# Fitting a nanobody to an antibiotic biosynthesis monooxygenase

A surface that mixes greasy and charged side chains poses an awkward problem: a binder must cover the hydrocarbon without stranding polar groups away from water. This site, on an antibiotic biosynthesis monooxygenase from Actinomycetota, presented such a mixture across helices and loops. All structures and outcomes here were computed, and none was measured.

Target sequence: MVPVVNLQLRKHNKSTSKRKGVVMILEIASVEIQSDKHAEFEVAIKRAVDTILVKAKGFISFELQHGIEKADRITLLIRWETLDDHMVAFRQSDQYTKWREIIEPYFASTPQVDHWNQIFTA

Starting nanobody: QVKLEESGGGLVQAGRSLRLSCAASEHTDSIYFMGWFRQAPGKERESVAVIITGSGYTSYADSVKGRFTISRDNAKKTLYLQMNSLKPEDTAVYYCAATGSDMFQPYSWGQGTQVTVSS

Predicted starting complex, target first:
Amino acid sequence: MVPVVNLQLRKHNKSTSKRKGVVMILEIASVEIQSDKHAEFEVAIKRAVDTILVKAKGFISFELQHGIEKADRITLLIRWETLDDHMVAFRQSDQYTKWREIIEPYFASTPQVDHWNQIFTA
Amino acid sequence: QVKLEESGGGLVQAGRSLRLSCAASEHTDSIYFMGWFRQAPGKERESVAVIITGSGYTSYADSVKGRFTISRDNAKKTLYLQMNSLKPEDTAVYYCAATGSDMFQPYSWGQGTQVTVSS
């Protein structure tokens, strides 16, 4: 019906010289949680996702992973439409400030963030 | 932390080109993400172009696509913005910005360089 409505066109502009295939960006953030705060953190971050993160421009999905090898380590997997949606729009927004204020008190280490292009899934 | 210093701004006629430079010094090994931002009088600062320093992945604002090119000289640790086909609406103070992979590391910002495009 409306061929122009979906602004996923931002996705087809992302790579430097490549074809504009739609490529979601995966943010992986790794951090340790204070040993006695995991239960509280899980409640807090669930609420932060539901009230803040899902409303962010370009947000697609969120996963929380608990480390097996190191009991205090957790990983956030967040899919964004574009790198700029995370690193520019979200990181400079009031939403980001509120997000940080909710989750940062539980951290026992400095969170490390990387971004990934999906090559394939099976 | 990292210190950023922009240069290359000035007055230029519409349709012409200008190249901005941003020199990074001190603590540059932690830089993961750099970009050019601009702020026109009375307007909010906006992203112009960004680059991931390791991979060279780039992204541009719609208003500058096809006219501006961001690049980095890894040896000199210098960020560039080639601005072609300049328009009066490109008039702004241009800022270089950088940050690392620490989730909460604040952006480091340069002092800005004025670009004025006359008709």

Numbering runs sequentially along each chain, without an antibody scheme. Every mutant carried edits to the nanobody and was compared with the current lead, initially the starting design.

## The edges of the interface

The first mutant carried T58I, in CDR2, where threonine had no steady target contact. Predicted affinity was essentially unchanged, and the edit was left behind. Isoleucine grazed the target's N6, and the pose shifted, trading some contacts for others.

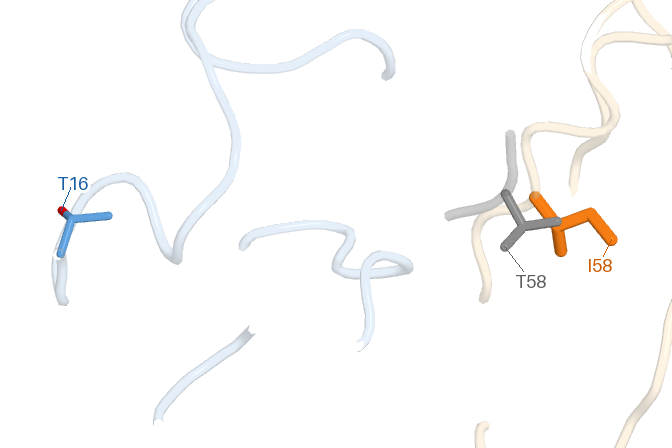
T58I near the target's T16; close-ups show old side chains in gray, new ones in orange and target residues in blue. The close-ups each come from a single predicted structure, whose polar contacts are dashed; the description keeps to bonds found in a majority of the models.

S101F replaced a CDR3 serine that hydrogen-bonded to the target's Q112 and paired backbones with its V113. Computed binding held level, so serine stayed. Phenylalanine lost the Q112 bond but kept the backbone pairing, which may have mattered more.

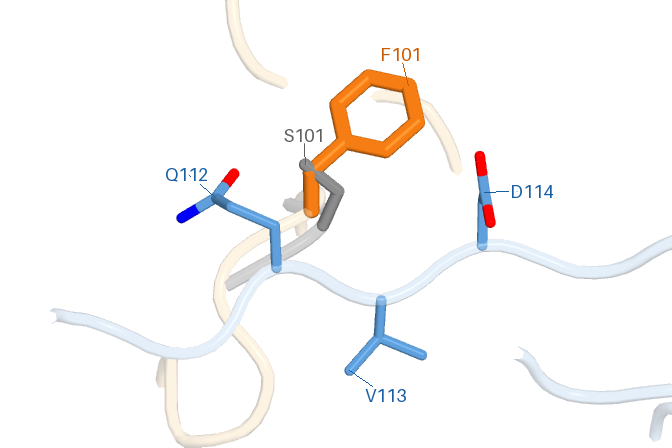
S101F with the target's Q112, V113 and D114.

Y32R and Y57A came together. In CDR1, Y32 had packed against and hydrogen-bonded to the target's H115, while CDR2's Y57 lay against the target's L83. Predicted affinity fell. No reliable pose emerged, and the loss of either ring could have been responsible.

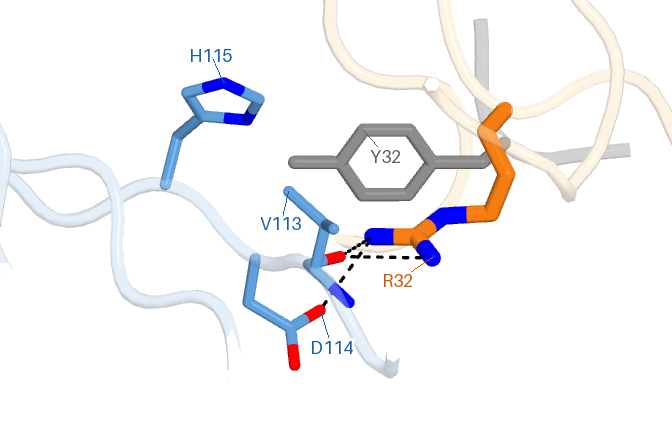
Y32R with the target's V113, D114 and H115.

## CDR3 against the helices

The next mutant paired T99W with Q105Y. T99 had brushed the target's M87 and R91, and the backbone of Q105 hydrogen-bonded to that arginine. The pair was predicted to destabilize the complex. Its pose was uncertain, though the larger side chains may have crowded the helix.

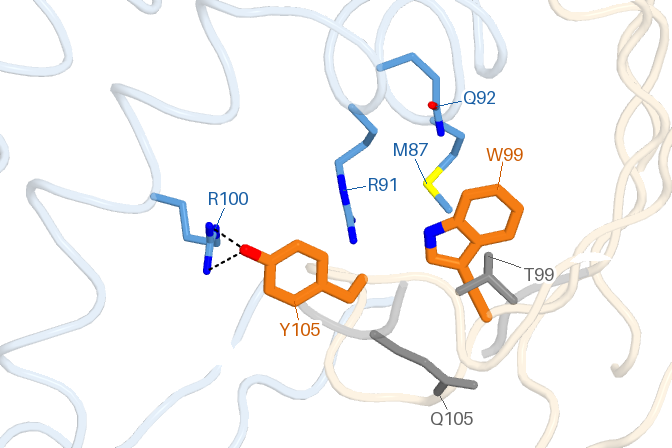
Q105Y and T99W with the target's M87, R91, Q92 and R100.

F104L and Y107D altered the aromatic residues of CDR3. F104 had nestled among the target's Y96, R100, I103, E104, F107 and P111, and the binder's Y107 hydrogen-bonded to the backbone of target M87. This mutant was predicted to bind worse. Without a dependable pose, lost aromatic packing and added charge both remained possible causes.

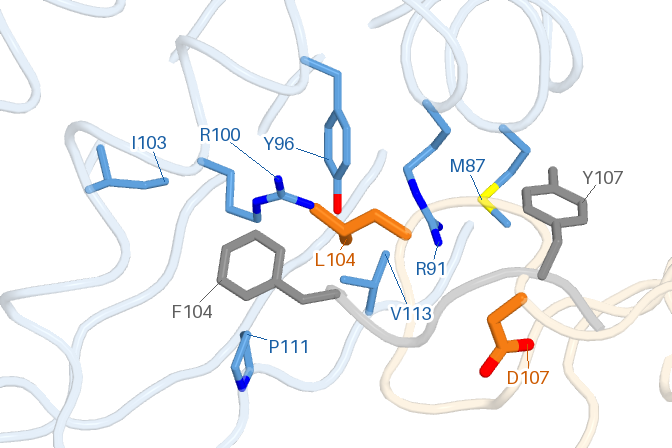
F104L and Y107D, overlaid on the earlier pose, with target residues including M87, Y96, R100 and I103.

## CDR2 and the CDR3 tip

V50R lengthened a CDR2 residue that had only skimmed the target's D84 and V88. Predicted affinity barely moved, and the lead stood. Arginine packed against both and formed a salt bridge with D84, but the binder's F33 lost its packing on target L83 and V88, and F104 lost its contact with target Y96. Those losses may have cancelled the gain.

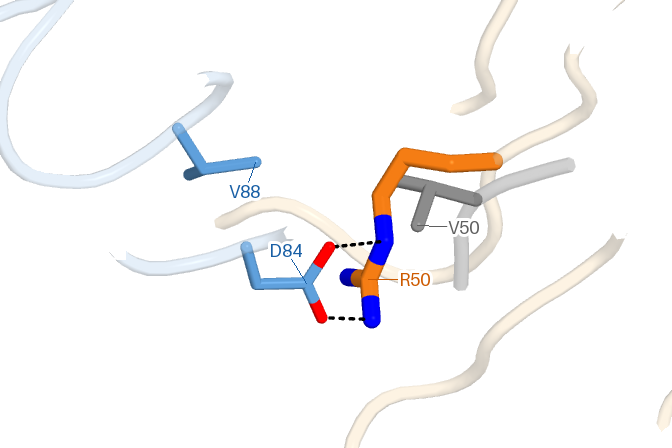
V50R with the target's D84 and V88.

Y57F and D102Q changed residues that rested on the target's L83 and T110, respectively. Predicted affinity rose sharply, and this mutant became the current lead. Both new side chains kept those partners. Elsewhere, the binder's M103, F104 and Y107 gained packing on the target's F107, W99 and R91, respectively, while some other contacts lapsed. Shedding a hydroxyl beside leucine or removing a charge could have made burial cheaper, but neither edit was tested alone.

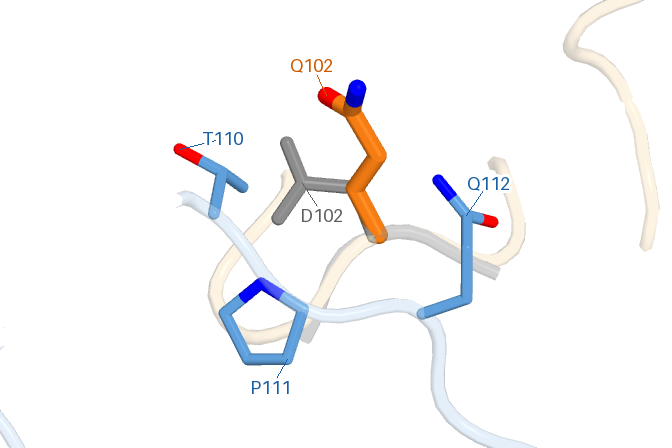
D102Q with the target's T110, P111 and Q112.

M103A shortened a CDR3 methionine that packed against the target's F107, P111 and V113 and paired backbones with P111. Computed binding went down steeply. Alanine retained the P111 contacts but no longer reached the other partners. The long nonpolar side chain had probably filled space that a methyl group could not.

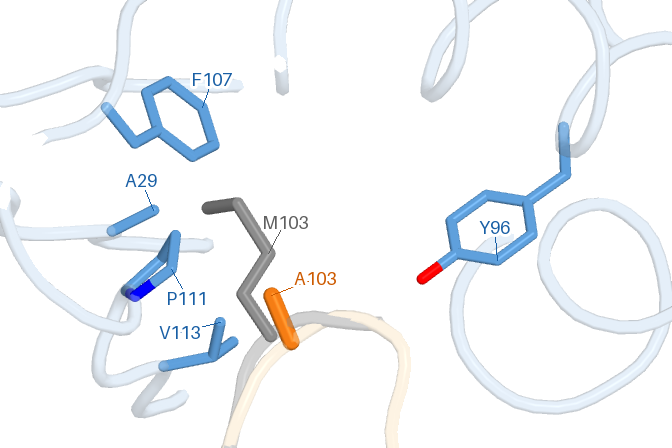
M103A with the target's A29, Y96, F107, P111 and V113.

## The flanks of CDR3 and neighboring loops

Q102D restored the aspartate beside target T110, while Y107F removed the hydroxyl from a tyrosine that bonded to the target's M87 backbone and leaned on its R91. Predicted affinity was much lower. No trustworthy pose resulted, and the returning charge could not be separated from the missing hydroxyl.

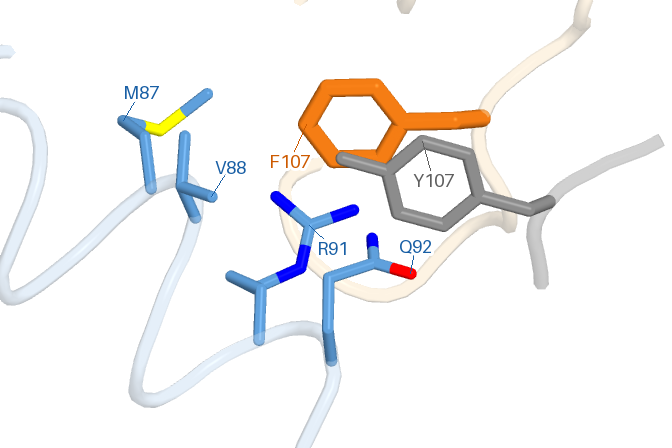
Y107F with the target's M87, V88, R91 and Q92.

Q102H and Y107V changed the same positions, which touched target T110, M87 and R91 in the lead. The mutant was predicted to bind far worse. In a shifted pose, histidine kept T110 and hydrogen-bonded to target Q112 and R91, while valine touched R91 but lost the M87 bond. New hydrogen bonds apparently did not compensate for what was disturbed.

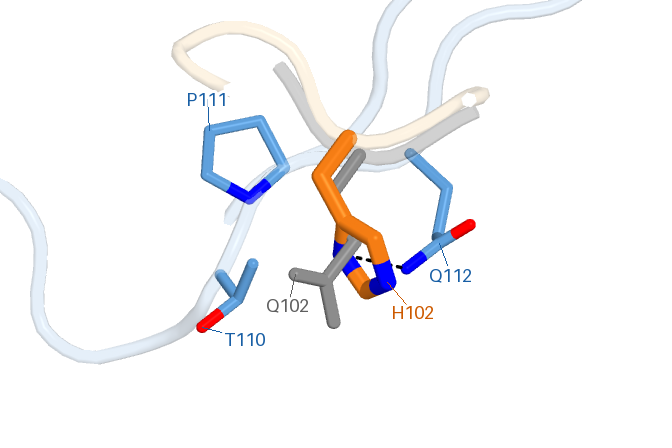
Q102H with the target's T110, P111 and Q112.

Y32D accompanied Y107Q. By now Y32 only grazed the target's V113, D114 and H115, while Y107 still engaged its M87 and R91. Predicted affinity fell a long way, with no settled pose. Aspartate might have been repelled by D114, or glutamine might have been a poor substitute for the ring.

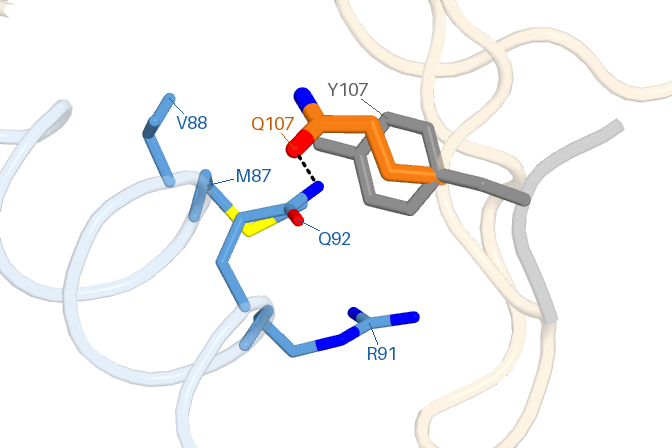
Y107Q with the target's M87, V88, R91 and Q92.

## Around the target's L83, D84 and V88

F57Y returned the hydroxyl to the ring on target L83, and S59Y replaced a serine hydrogen-bonded to target D84. Together they were predicted to destabilize the complex greatly. The model found no convincing pose. Crowding near D84 was plausible, so this reversal did not establish the value of F57.

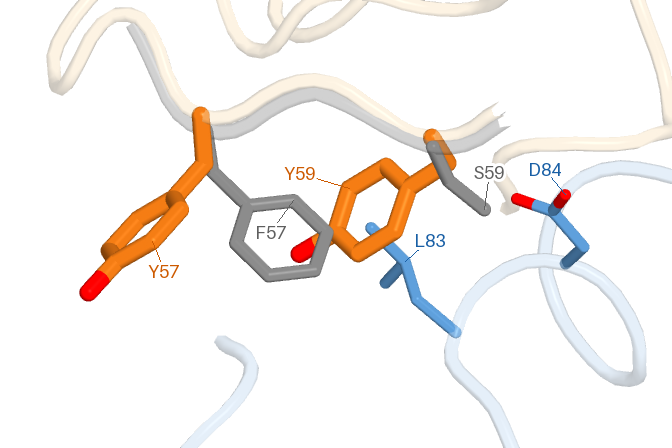
S59Y and F57Y, overlaid on the earlier pose, with the target's L83 and D84.

V50T swapped the valine skimming target D84 and V88 for a polar residue of similar shape. Computed binding went up, making this the current lead, with F57 and Q102 retained. Threonine packed on D84 and hydrogen-bonded to it. The binder's T99 and F104 also gained hydrogen bonds to target R91 and Y96, and Y107 moved its packing from R91 to target Q92. A compact hydroxyl seemed to satisfy the aspartate without the disruption seen with arginine.

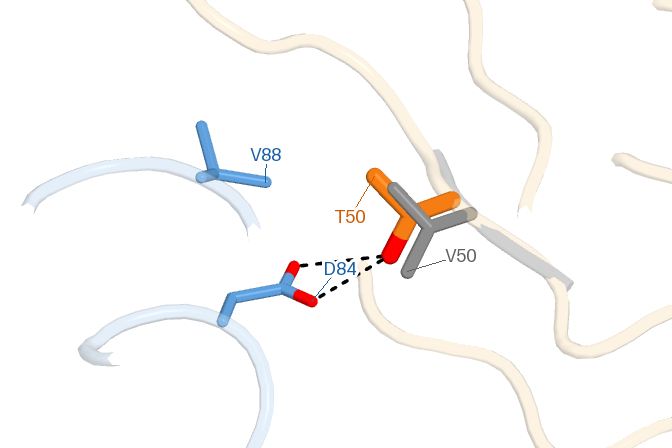
V50T with the target's D84 and V88.

## The helix face at M87 and Q92

F33Y and Y107T were combined. CDR1's F33 had covered the target's M87 and V88, while Y107 bonded to the M87 backbone and lay against target Q92. Predicted affinity was far lower, and the pose was unresolved. A hydroxyl on the greasy patch or the loss of tyrosine's reach could each have hurt.

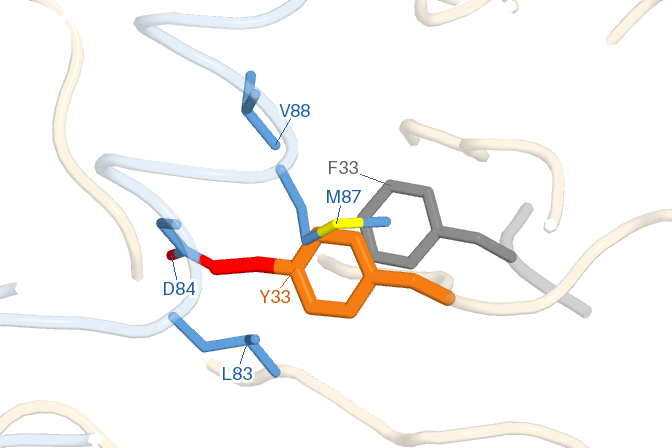
F33Y with the target's L83, D84, M87 and V88.

Y107I, on its own, replaced the tyrosine that spanned target M87 and Q92. The mutant was predicted to bind much worse. Isoleucine touched target R91 but lost both original contacts, suggesting that nonpolar bulk alone was insufficient here.

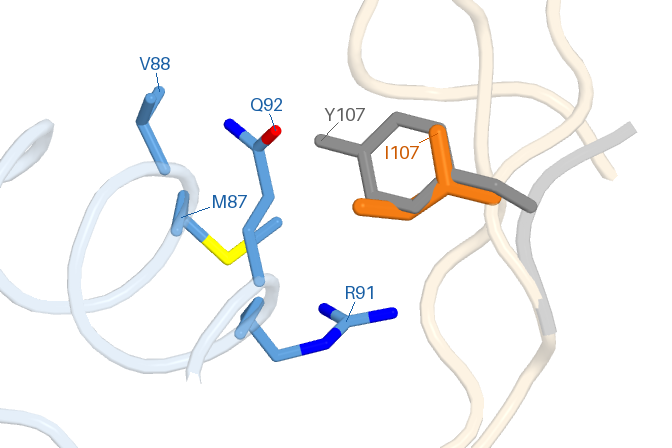
Y107I with the target's M87, V88, R91 and Q92.

F33L exchanged the ring over target M87 and V88 for a smaller branched chain. Computed binding went down. Leucine held M87 but lost V88, even as the binder's Y32 gained packing on target M87 and H115. The broader ring probably covered this patch better.

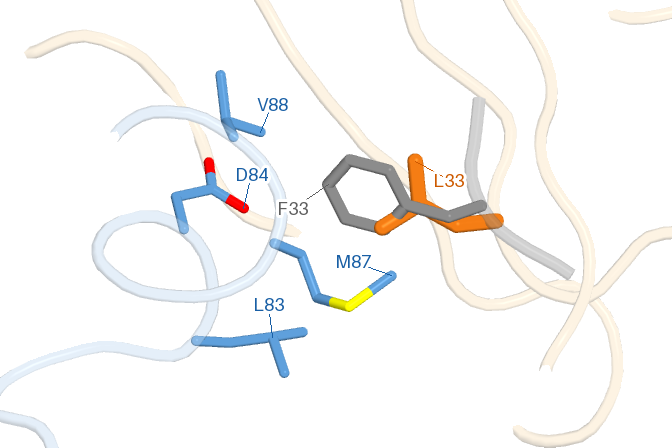
F33L with the target's L83, D84, M87 and V88.

Y107E put an acid in place of the tyrosine contacting target M87 and Q92. Predicted affinity fell heavily. Glutamate packed against and hydrogen-bonded to Q92 but, like isoleucine, missed the M87 backbone. Tyrosine's rigid ring may have been needed to deliver a hydrogen-bond donor there.

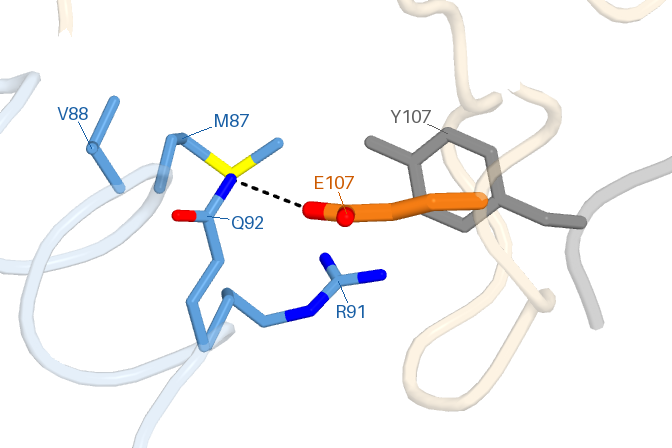
Y107E with the target's M87, V88, R91 and Q92.

Another mutant joined F33L, at the ring covering target M87 and V88, with S101T, at the serine bonded to target Q112 and V113. Predicted affinity was far lower. Leucine again lost V88, threonine kept serine's bonds, and the binder's T50 lost its packing on target D84. The drop exceeded that of F33L alone, hinting at a cost from S101T, though the contacts did not clearly explain it.

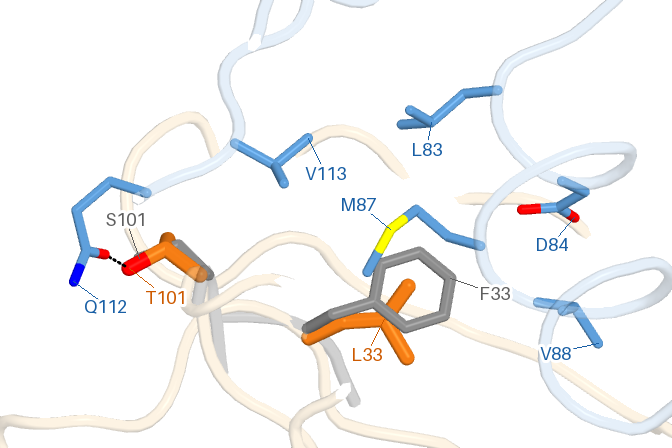
S101T and F33L with the target's L83, D84, M87, V88, Q112 and V113.

## What the target wants

The best design carried V50T, Y57F and D102Q. It had a confidently modelled interface and was predicted to bind far better than the start.

Final nanobody: QVKLEESGGGLVQAGRSLRLSCAASEHTDSIYFMGWFRQAPGKERESVATIITGSGFTSYADSVKGRFTISRDNAKKTLYLQMNSLKPEDTAVYYCAATGSQMFQPYSWGQGTQVTVSS

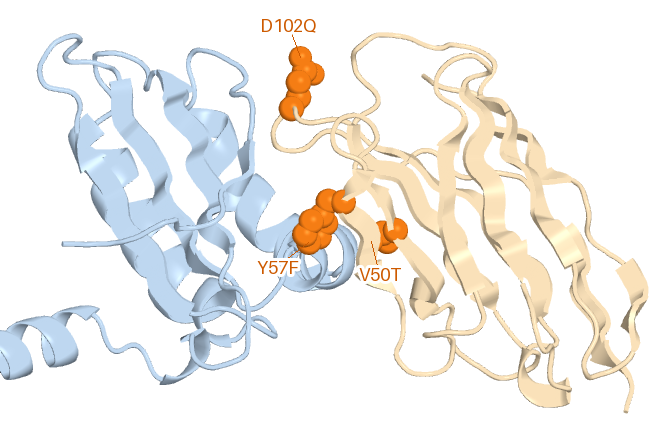
The final complex, with the target pale blue, the binder pale orange and side chains that differ from the start as orange spheres.

The predictions favored a long nonpolar residue at binder position 103, reaching the target's F107, P111 and V113, and phenylalanine at 33, covering its M87 and V88. The binder's F104 packed extensively between target Y96 and F107, although it was never changed alone.

Among polar contacts, the predictions favored a small hydroxyl at binder position 50 for target D84, and tyrosine at 107 for the target's M87 backbone. Every mutant lacking that tyrosine had lower predicted affinity. F57 on target L83 and Q102 on target T110 were favored as a pair, and S101 preserved the backbone pairing with target V113.

The changes to avoid, by these predictions, were shrinking binder residues 33 or 103 and replacing Y107. An added salt bridge or hydrogen bond offered no computed advantage in the mutants that also lost packing nearby.